The target is an ImmA/IrrE family metallo-endopeptidase from Kocuria.

Target sequence: MFDPLALAGKHGILMQCAPLRASGGCTDGQRVWLDEHLTDLEARCALTHEIVNISRGYDRHQLAAMDDLVRAQTAWLLVPPEAITKHVGSQLDEWHLAQELGVTERMLVDRLHFASAVELQALREAGVLGWVAC

Starting antibody Fv, with heavy (H:) and light (L:) chains each numbered sequentially: VH: QVQLVQSGAEVKKPGASVKVSCKASGYTFTSYYIHWVRQAPGQGLEWMGYIIPYLGAASYHQNFKDRVTMTRDTSISTAYMELSRLRSDDTAVYYCARNLGPFPLFFAMGIWGQGTTVTVSS VL: DIVMSQSPSSLSASVGDRVTITCKSSQSLYSRTYGNNGLAWYQQKPGKSPKLLIYWASNRASGVPDRFSGSGSGTDFTLTISSLQPEDFATYYCQQQGEYSTFGQGTKLEIK

In silico complex, binder last:
């Protein structure tokens, strides 16, 4: 399983908690602040997001637009192919699949949102996605 | 070092089939889509399709879907493209190429194989 | 298919020249999913594999010199080489980056 704490340590990224209002996490390019009220899953996702933001060359001018490339890369790191293949045939709904993958439902929705149509269809045929969109 | 190494040149007669291999190294093979692109002599690039290695699912360009099969063997990090019922106008260099990033919507092709020349002549 | 049309088909230029190549798509390449345009540029020299220069319309690939830049949105895109070098004489292709991909027909850049 991808471990954002280990990755932060490898790259010398410092972390601390703070009372954040507008987001689950933020960065100045070298330090990550996480909101002190996050659940463990939310913290894992928020930390990963800020590490990706740093790795892509942090830019203060990206604040107003959640950079979709950062979101896509974050979702991919947290939900890679080897994580998904463990759930072939599971038929889990979104909430249970997100729990098994160790991510928030929002992060799973992002992962699926950035997937290709061919990938999504193949995941349904393999029985990874058990819910039916109406 | 990330690289894609393709099988050698092939000479075929019309009506035959060809299977080109593309061996990946230096990265996690299952994490990236593999595209196949061909180029006839003196012509531009023609996209043929891609395969999703961890699922084995493929998407083919309409011009090839009746004659092309894309497969992979994850145990040896190798993708394959097989084109059947060859015609003389299938003479081309066939490339495999990997997505720039691991995400499906990064369909820019950042890593290319060296190409495989397939000649179809009677 | 989204049709990708490049202009010009060929051009001659001297070392040091500023060169522009255009690519027009038959449909908008703007992706609401990514908030950007899915357009890539490639360089190909005779006998060699293509090399990615630009992706998402304006992002330089790793190791690509600063003299290469991409711009444009919607259906109209431009590759610019600000000061042509001897190694830049090649054929250039645009590509729409959709999951059903297409290439432009190419632009051959020759030494004058």
């Amino acid at each position: 399983m991808f471990d954002p704490l280990a990755l932060a340590g490898k790259h010398g990224i410092l972390m601390q908690c703070a009372p954040l209002r507008a987001s689950g996490g933020c960065t100045d390019g070298q330090r990550v602040w996480l909101d002190e009220h996050l659940t463990d899953l939310e913290a894992r996702c928020a930390l990963t997001h800020e590490i990706v933001n740093i790795s892509r060359g942090y830019d203060r001018h990206q604040l107003a637009a959640m950079d979709d490339l950062v979101r896509a890369q974050t979702a991919w790191l947290l939900v890679p192919p080897e994580a998904i293949t463990k759930h072939v045939g599971s038929q889990l709904d979104e909430w249970h699949l997100a729990q098994e993958l160790g991510v928030t439902e929002r992060m799973l929705v992002d992962r699926l949102h950035f997937a290709s149509a061919v990938e999504l269809q193949a995941l349904r045929e393999a029985g990874v996605l058990g819910w039916v969109a109406c | 070092q990330v690289q894609l190494v393709q099988s050698g040149a092939e000479v075929k007669k019309p009506g035959a089939s060809v299977k080109v291999s593309c061996k990946a190294s230096g990265y996690t093979f299952t994490s990236y889509y593999i595209h196949w692109v061909r180029q006839a002599p003196g012509q531009g690039l023609e996209w043929m399709g891609y395969i999703i290695p961890y699922l084995g699912a493929a998407s083919y360009h309409q011009n090839f879907k009746d004659r092309v099969t894309m497969t992979r063997d994850t145990s040896i990090s190798t993708a394959y493209m097989e084109l059947s019922r060859l015609r003389s106008d299938d003479t081309a260099v066939y490339y495999c190429a990997r997505n720039l990033g691991p995400f499906p919507l990064f369909f820019a092709m950042g890593i290319w194989g060296q190409g495989t020349t397939v000649t179809v002549s009677s | 298919d989204i049709v990708m049309s490049q202009s010009p088909s060929s051009l001659s230029a001297s070392v040091g020249d500023r060169v522009t190549i255009t690519c027009k798509s038959s449909q908008s390449l703007y992706s609401r999913t990514y908030g950007n345009n899915g357009l890539a540029w490639y360089q190909q020299k005779p006998g060699k594999s293509p090399k990615l220069l630009i992706y998402w319309a304006s992002n330089r690939a790793s190791g690509v010199p600063d003299r290469f830049s991409g711009s444009g949105s919607g259906t109209d895109f431009t590759l610019t080489i600000s000061s042509l070098q001897p190694e830049d004489f090649a054929t250039y292709y645009c590509q729409q980056q959709g999951e059903y991909s297409t290439f432009g027909q190419g632009t051959k850049l020759e030494i004058k």

All structures and outcomes here are computed predictions, not measurements, and real binding may differ.

## Variant 1: L:p.Glu99Thr

L:Glu99, in CDR-L3, rests against target Ser116 and Ala117 and hydrogen-bonds to the Ala117 backbone. In the threonine mutant, predicted binding is diminished. The new side chain cannot be placed reliably, but it may be too short to reach that backbone. The starting sequence remains the working design.

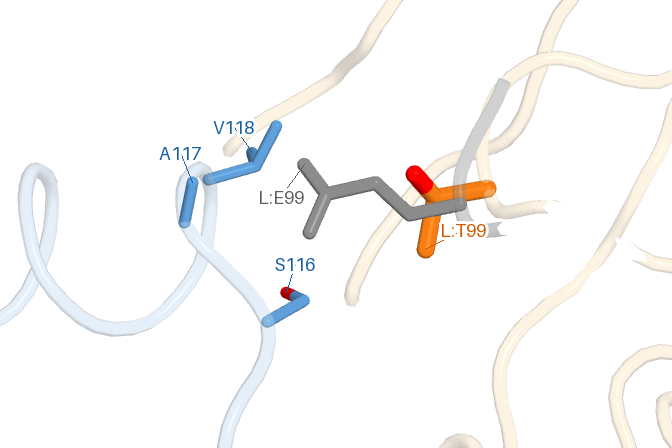
L:p.Glu99Thr beside target Ser116, Ala117 and Val118, with the old side chain gray, the new one orange and target residues blue. Dashes in these pictures mark polar contacts in a single prediction; only those that persist from model to model count as bonds in the text.

## Variant 2: H:p.Tyr54Phe

H:Tyr54, in CDR-H2, lies against target Pro81, Ile84, Thr85 and Glu119 and hydrogen-bonds to Glu119. Introduced here, phenylalanine compromises the predicted affinity. No dependable geometry emerges, but since only the hydroxyl is removed, its bond to the carboxylate probably matters. Tyrosine stays.

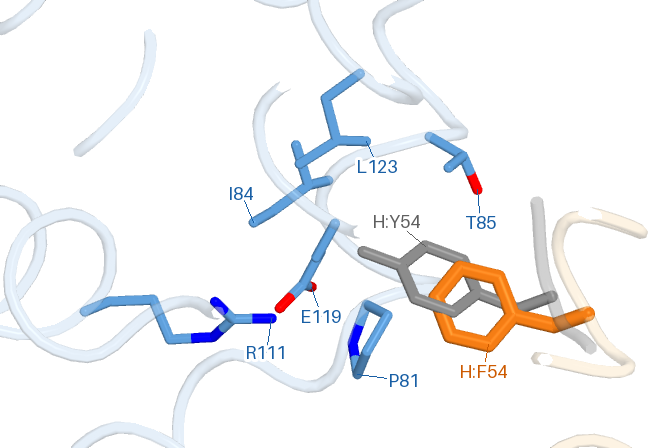
H:p.Tyr54Phe among target Pro81, Ile84, Thr85 and Glu119.

## Variant 3: H:p.Tyr50Arg

H:Tyr50, also in CDR-H2, contacts target Val118. As long as arginine takes its place, the binder is expected to underperform the working design. The resulting structure is uncertain, though a flexible, charged side chain is plausibly a poor partner for valine's methyl groups. The mutation is dropped.

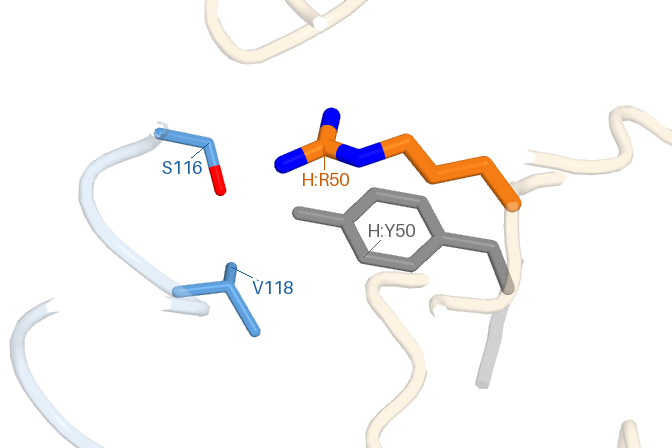
H:p.Tyr50Arg near target Ser116 and Val118.

## Variant 4: H:p.Ser31Tyr

H:Ser31, in CDR-H1, only grazes target Trp76 and Pro81. The tyrosine variant's affinity is estimated to be higher than that of the working design. The ring settles against target Trp76, Pro81 and Glu82, and the residue hydrogen-bonds to Glu82. Tyrosine likely spans a gap that serine leaves open, offering a flat face to the nonpolar rings and a donor to the acid. The mutation joins the working design.

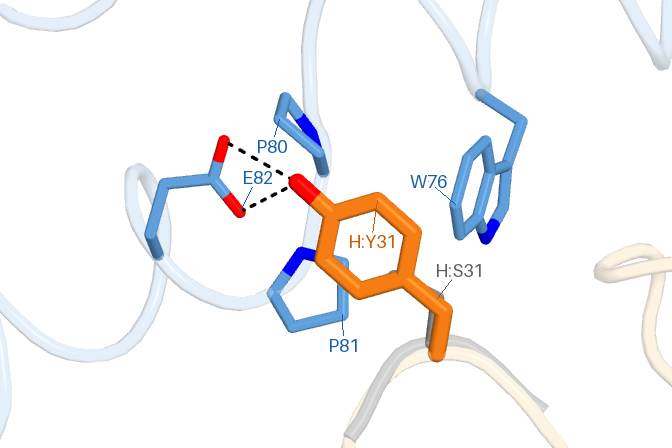
H:p.Ser31Tyr with target Trp76, Pro80, Pro81 and Glu82.

## Variant 5: L:p.Gly35Tyr

L:Gly35, in CDR-L1, makes marginal contact with target Ala65 and Asp68. Versus the working design, the tyrosine variant is predicted to be about as good a binder. The ring lies along target Ala64 and Asp68, where added contact may merely offset the loss of glycine's backbone freedom. Glycine is retained.

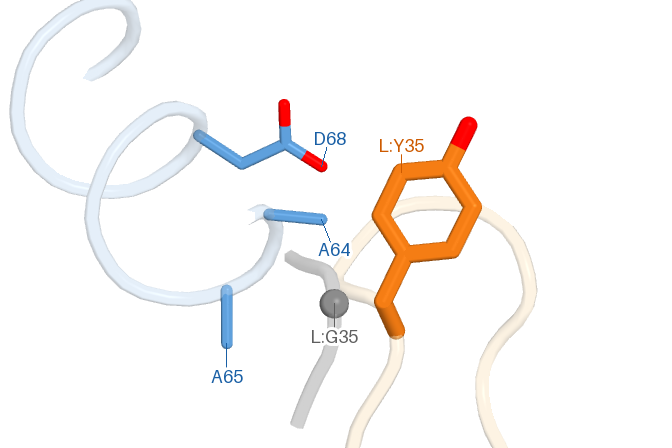
L:p.Gly35Tyr alongside target Ala64, Ala65 and Asp68.

## Variant 6: H:p.Phe103Asp

H:Phe103, in CDR-H3, covers Ala72, Gln73 and Trp76 on a target helix. In the aspartate mutant, modelled binding is roughly preserved. Aspartate keeps only the Trp76 contact, so the contacts do not explain why so drastic a change is tolerated. The ring may contribute less than its footprint suggests. The working design keeps phenylalanine.

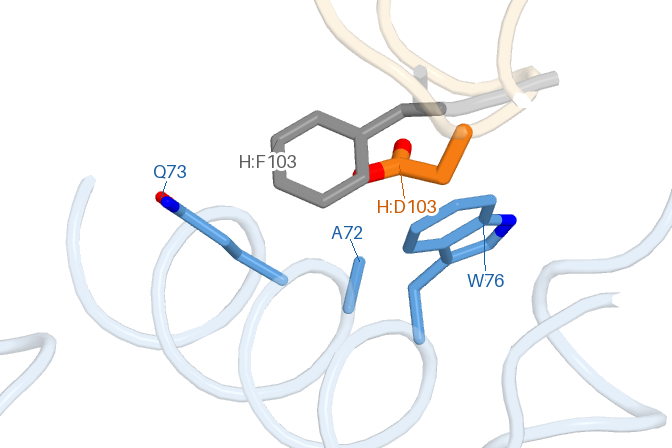
H:p.Phe103Asp facing target Ala72, Gln73 and Trp76.

## Variant 7: L:p.Thr33Lys

L:Thr33, in CDR-L1, sits against target His113 and Phe114. Placed at this position, lysine gives an improved computed affinity. It stays against Phe114 and hydrogen-bonds to the backbone of target Ala115, just past the end of a helix. Carbonyls near helix ends often lack partners, which may suit a long side chain tipped with a positive donor. The mutation is carried forward.

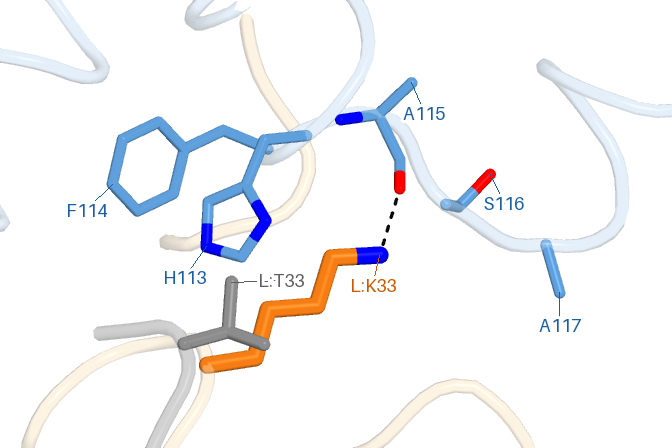
L:p.Thr33Lys beside target His113, Phe114 and Ala115.

## Variant 8: L:p.Gly35Ser

L:Gly35 still only brushes target Ala65 and Asp68. With serine included, the binder is expected to track the working design closely. Serine meets Ala65 and hydrogen-bonds to Asp68. Elsewhere, H:Tyr33 loses its bond to target Glu119, and L:Trp56 loses contact with target Leu69. Gains and losses may cancel or, as the tyrosine variant also suggests, this position may matter little. Glycine again stays.

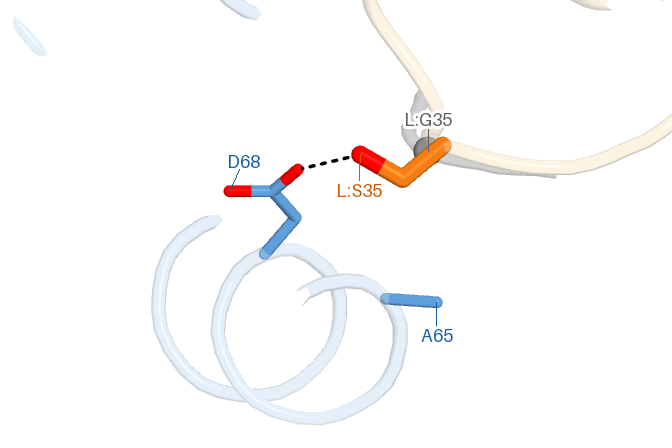
L:p.Gly35Ser near target Ala65 and Asp68.

## Variant 9: H:p.Tyr50Arg

Arginine again replaces H:Tyr50, the partner of target Val118, now in a design carrying H:Tyr31 and L:Lys33. The variant's affinity is estimated to be far lower than that of the working design. Once more there is no trustworthy binding arrangement to inspect. A loss in both backgrounds suggests a local preference for an uncharged ring beside the valine, and tyrosine is kept.

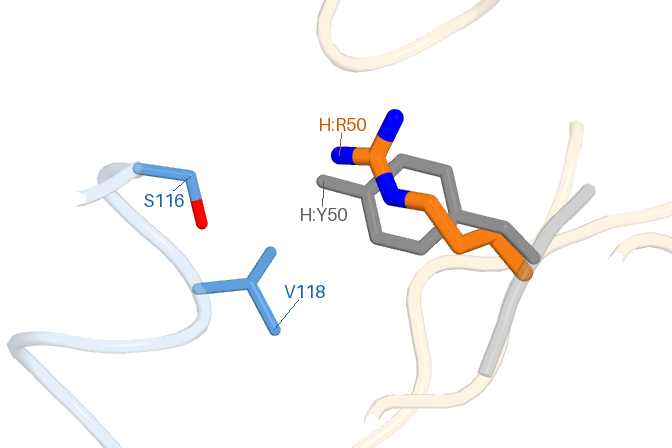
H:p.Tyr50Arg with target Ser116 and Val118.

## Variant 10: L:p.Lys33Ser

L:Lys33 leans on target Phe114 and bonds to the Ala115 backbone. Versus the working design, the serine variant is predicted to be the weaker binder. Serine scarcely reaches target Asp68, His113 and Phe114, and L:Trp56 parts from target Leu69. Serine and threonine can both donate hydrogen bonds, so lysine's advantage probably lies in its length, its charge or both. Lysine remains.

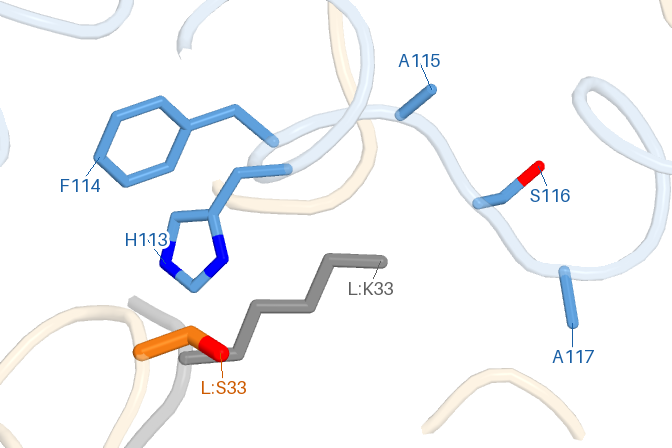
L:p.Lys33Ser next to target His113, Phe114 and Ala115.

## Variant 11: H:p.Leu105Tyr

H:Leu105, in CDR-H3, touches target Leu69. In the tyrosine mutant, predicted binding is enhanced. Tyrosine engages the same leucine while L:Trp56 loses touch with it, so the contacts alone do not account for the gain. A broad ring may cover this nonpolar spot on the helix more fully. The mutation enters the working design.

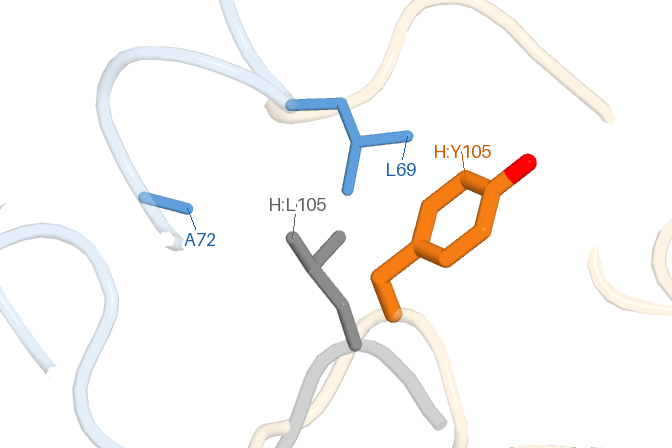
H:p.Leu105Tyr facing target Leu69 and Ala72.

## Variant 12: H:p.Tyr54Lys

H:Tyr54 spans target Pro81, Ile84 and Thr85 and bonds to Glu119. Introduced into the binder, lysine leaves the predicted affinity severely compromised. Its placement is unresolved. Although lysine could in principle pair with the glutamate, this result and that for phenylalanine suggest that the site favors ring and hydroxyl together. Tyrosine is retained.

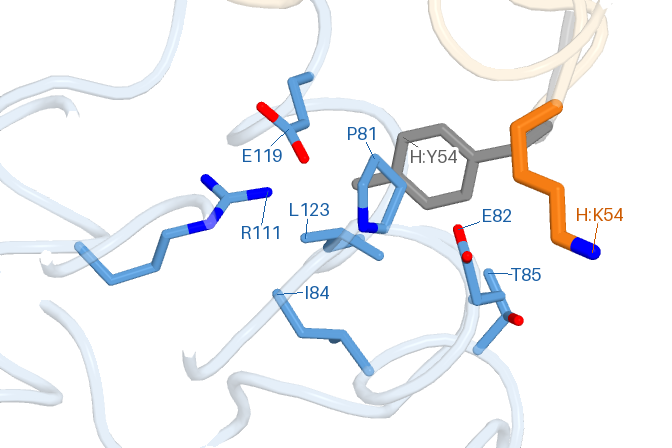
H:p.Tyr54Lys among target Pro81, Ile84, Thr85, Arg111 and Glu119.

## Variant 13: H:p.Pro104Ala

H:Pro104, in CDR-H3, rests on target Ser116. As long as alanine is present, the binder is expected to fall short of the working design. Alanine keeps that contact, and new hydrogen bonds link H:Tyr50 to target Ser116 and L:Lys33 to target His113, the latter through backbone. These contacts leave the decline unexplained, but proline's ring may help hold the loop in its binding shape. Proline stays.

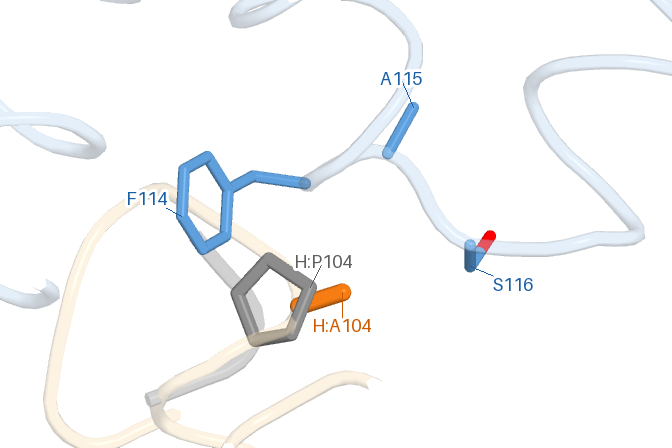
H:p.Pro104Ala beside target Phe114, Ala115 and Ser116.

## Variant 14: H:p.Tyr105Val

H:Tyr105 lies against target Leu69. The valine variant's affinity is estimated to be lower than that of the working design. Valine hardly reaches the leucine, and the return of the L:Trp56 contact there does not make up the difference. With tyrosine ahead of both leucine and valine, a large aromatic surface seems to serve this position. The mutation is not adopted.

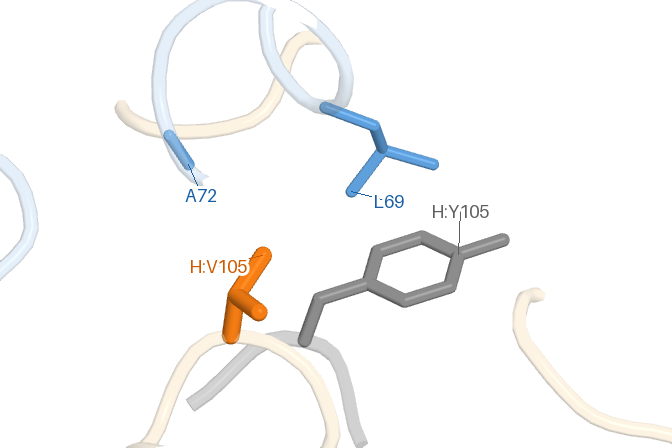
H:p.Tyr105Val near target Leu69 and Ala72.

## The resulting design

The best design overall is variant 11, which combines H:p.Ser31Tyr, L:p.Thr33Lys and H:p.Leu105Tyr. It is predicted to bind far better than the start, and its interface is modelled with moderate confidence.

Final sequence: VH: QVQLVQSGAEVKKPGASVKVSCKASGYTFTYYYIHWVRQAPGQGLEWMGYIIPYLGAASYHQNFKDRVTMTRDTSISTAYMELSRLRSDDTAVYYCARNLGPFPYFFAMGIWGQGTTVTVSS VL: DIVMSQSPSSLSASVGDRVTITCKSSQSLYSRKYGNNGLAWYQQKPGKSPKLLIYWASNRASGVPDRFSGSGSGTDFTLTISSLQPEDFATYYCQQQGEYSTFGQGTKLEIK

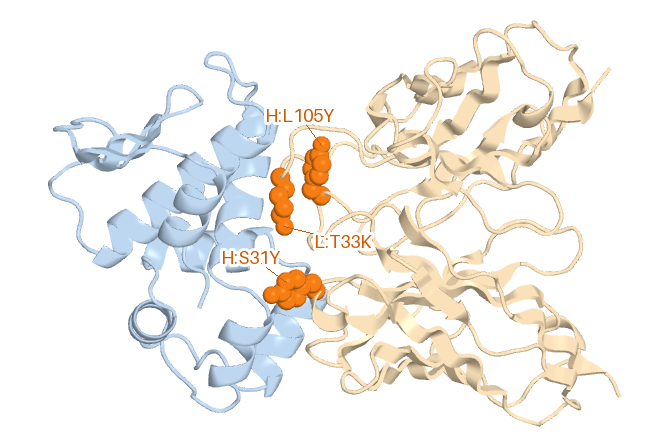
The whole final complex, with the target pale blue, the binder pale orange and the side chains that differ from the start as orange spheres.

## What the target favors

The predictions favor aromatic side chains on the target's nonpolar patches, with a hydroxyl where a glutamate lies alongside. H:Tyr54 pairs in this way with target Glu119, and H:Tyr31 with target Glu82. Tyrosine is also the preferred residue among those tried at H:50, against target Val118, and at H:105, against target Leu69.

Along target His113 to Ala117, the predictions favor long polar side chains that reach the backbone. L:Glu99 bonds to Ala117, while L:Lys33 bonds to Ala115 when first introduced and to His113 in the final model, so its exact partner is uncertain. Proline is preferred nearby at H:104, perhaps for its rigidity. H:Tyr33, H:Ile52 and H:Leu55 also gather around target Glu119, but their contributions are untested.

The changes to avoid, by these predictions, are arginine at H:50, loss of the hydroxyl or ring at H:54, alanine at H:104, and short side chains at L:33, L:99 or H:105. L:35 accepts serine or tyrosine, and H:103 accepts aspartate, with little computed effect, so the extent of a residue's contact is by itself a weak guide to what this target favors.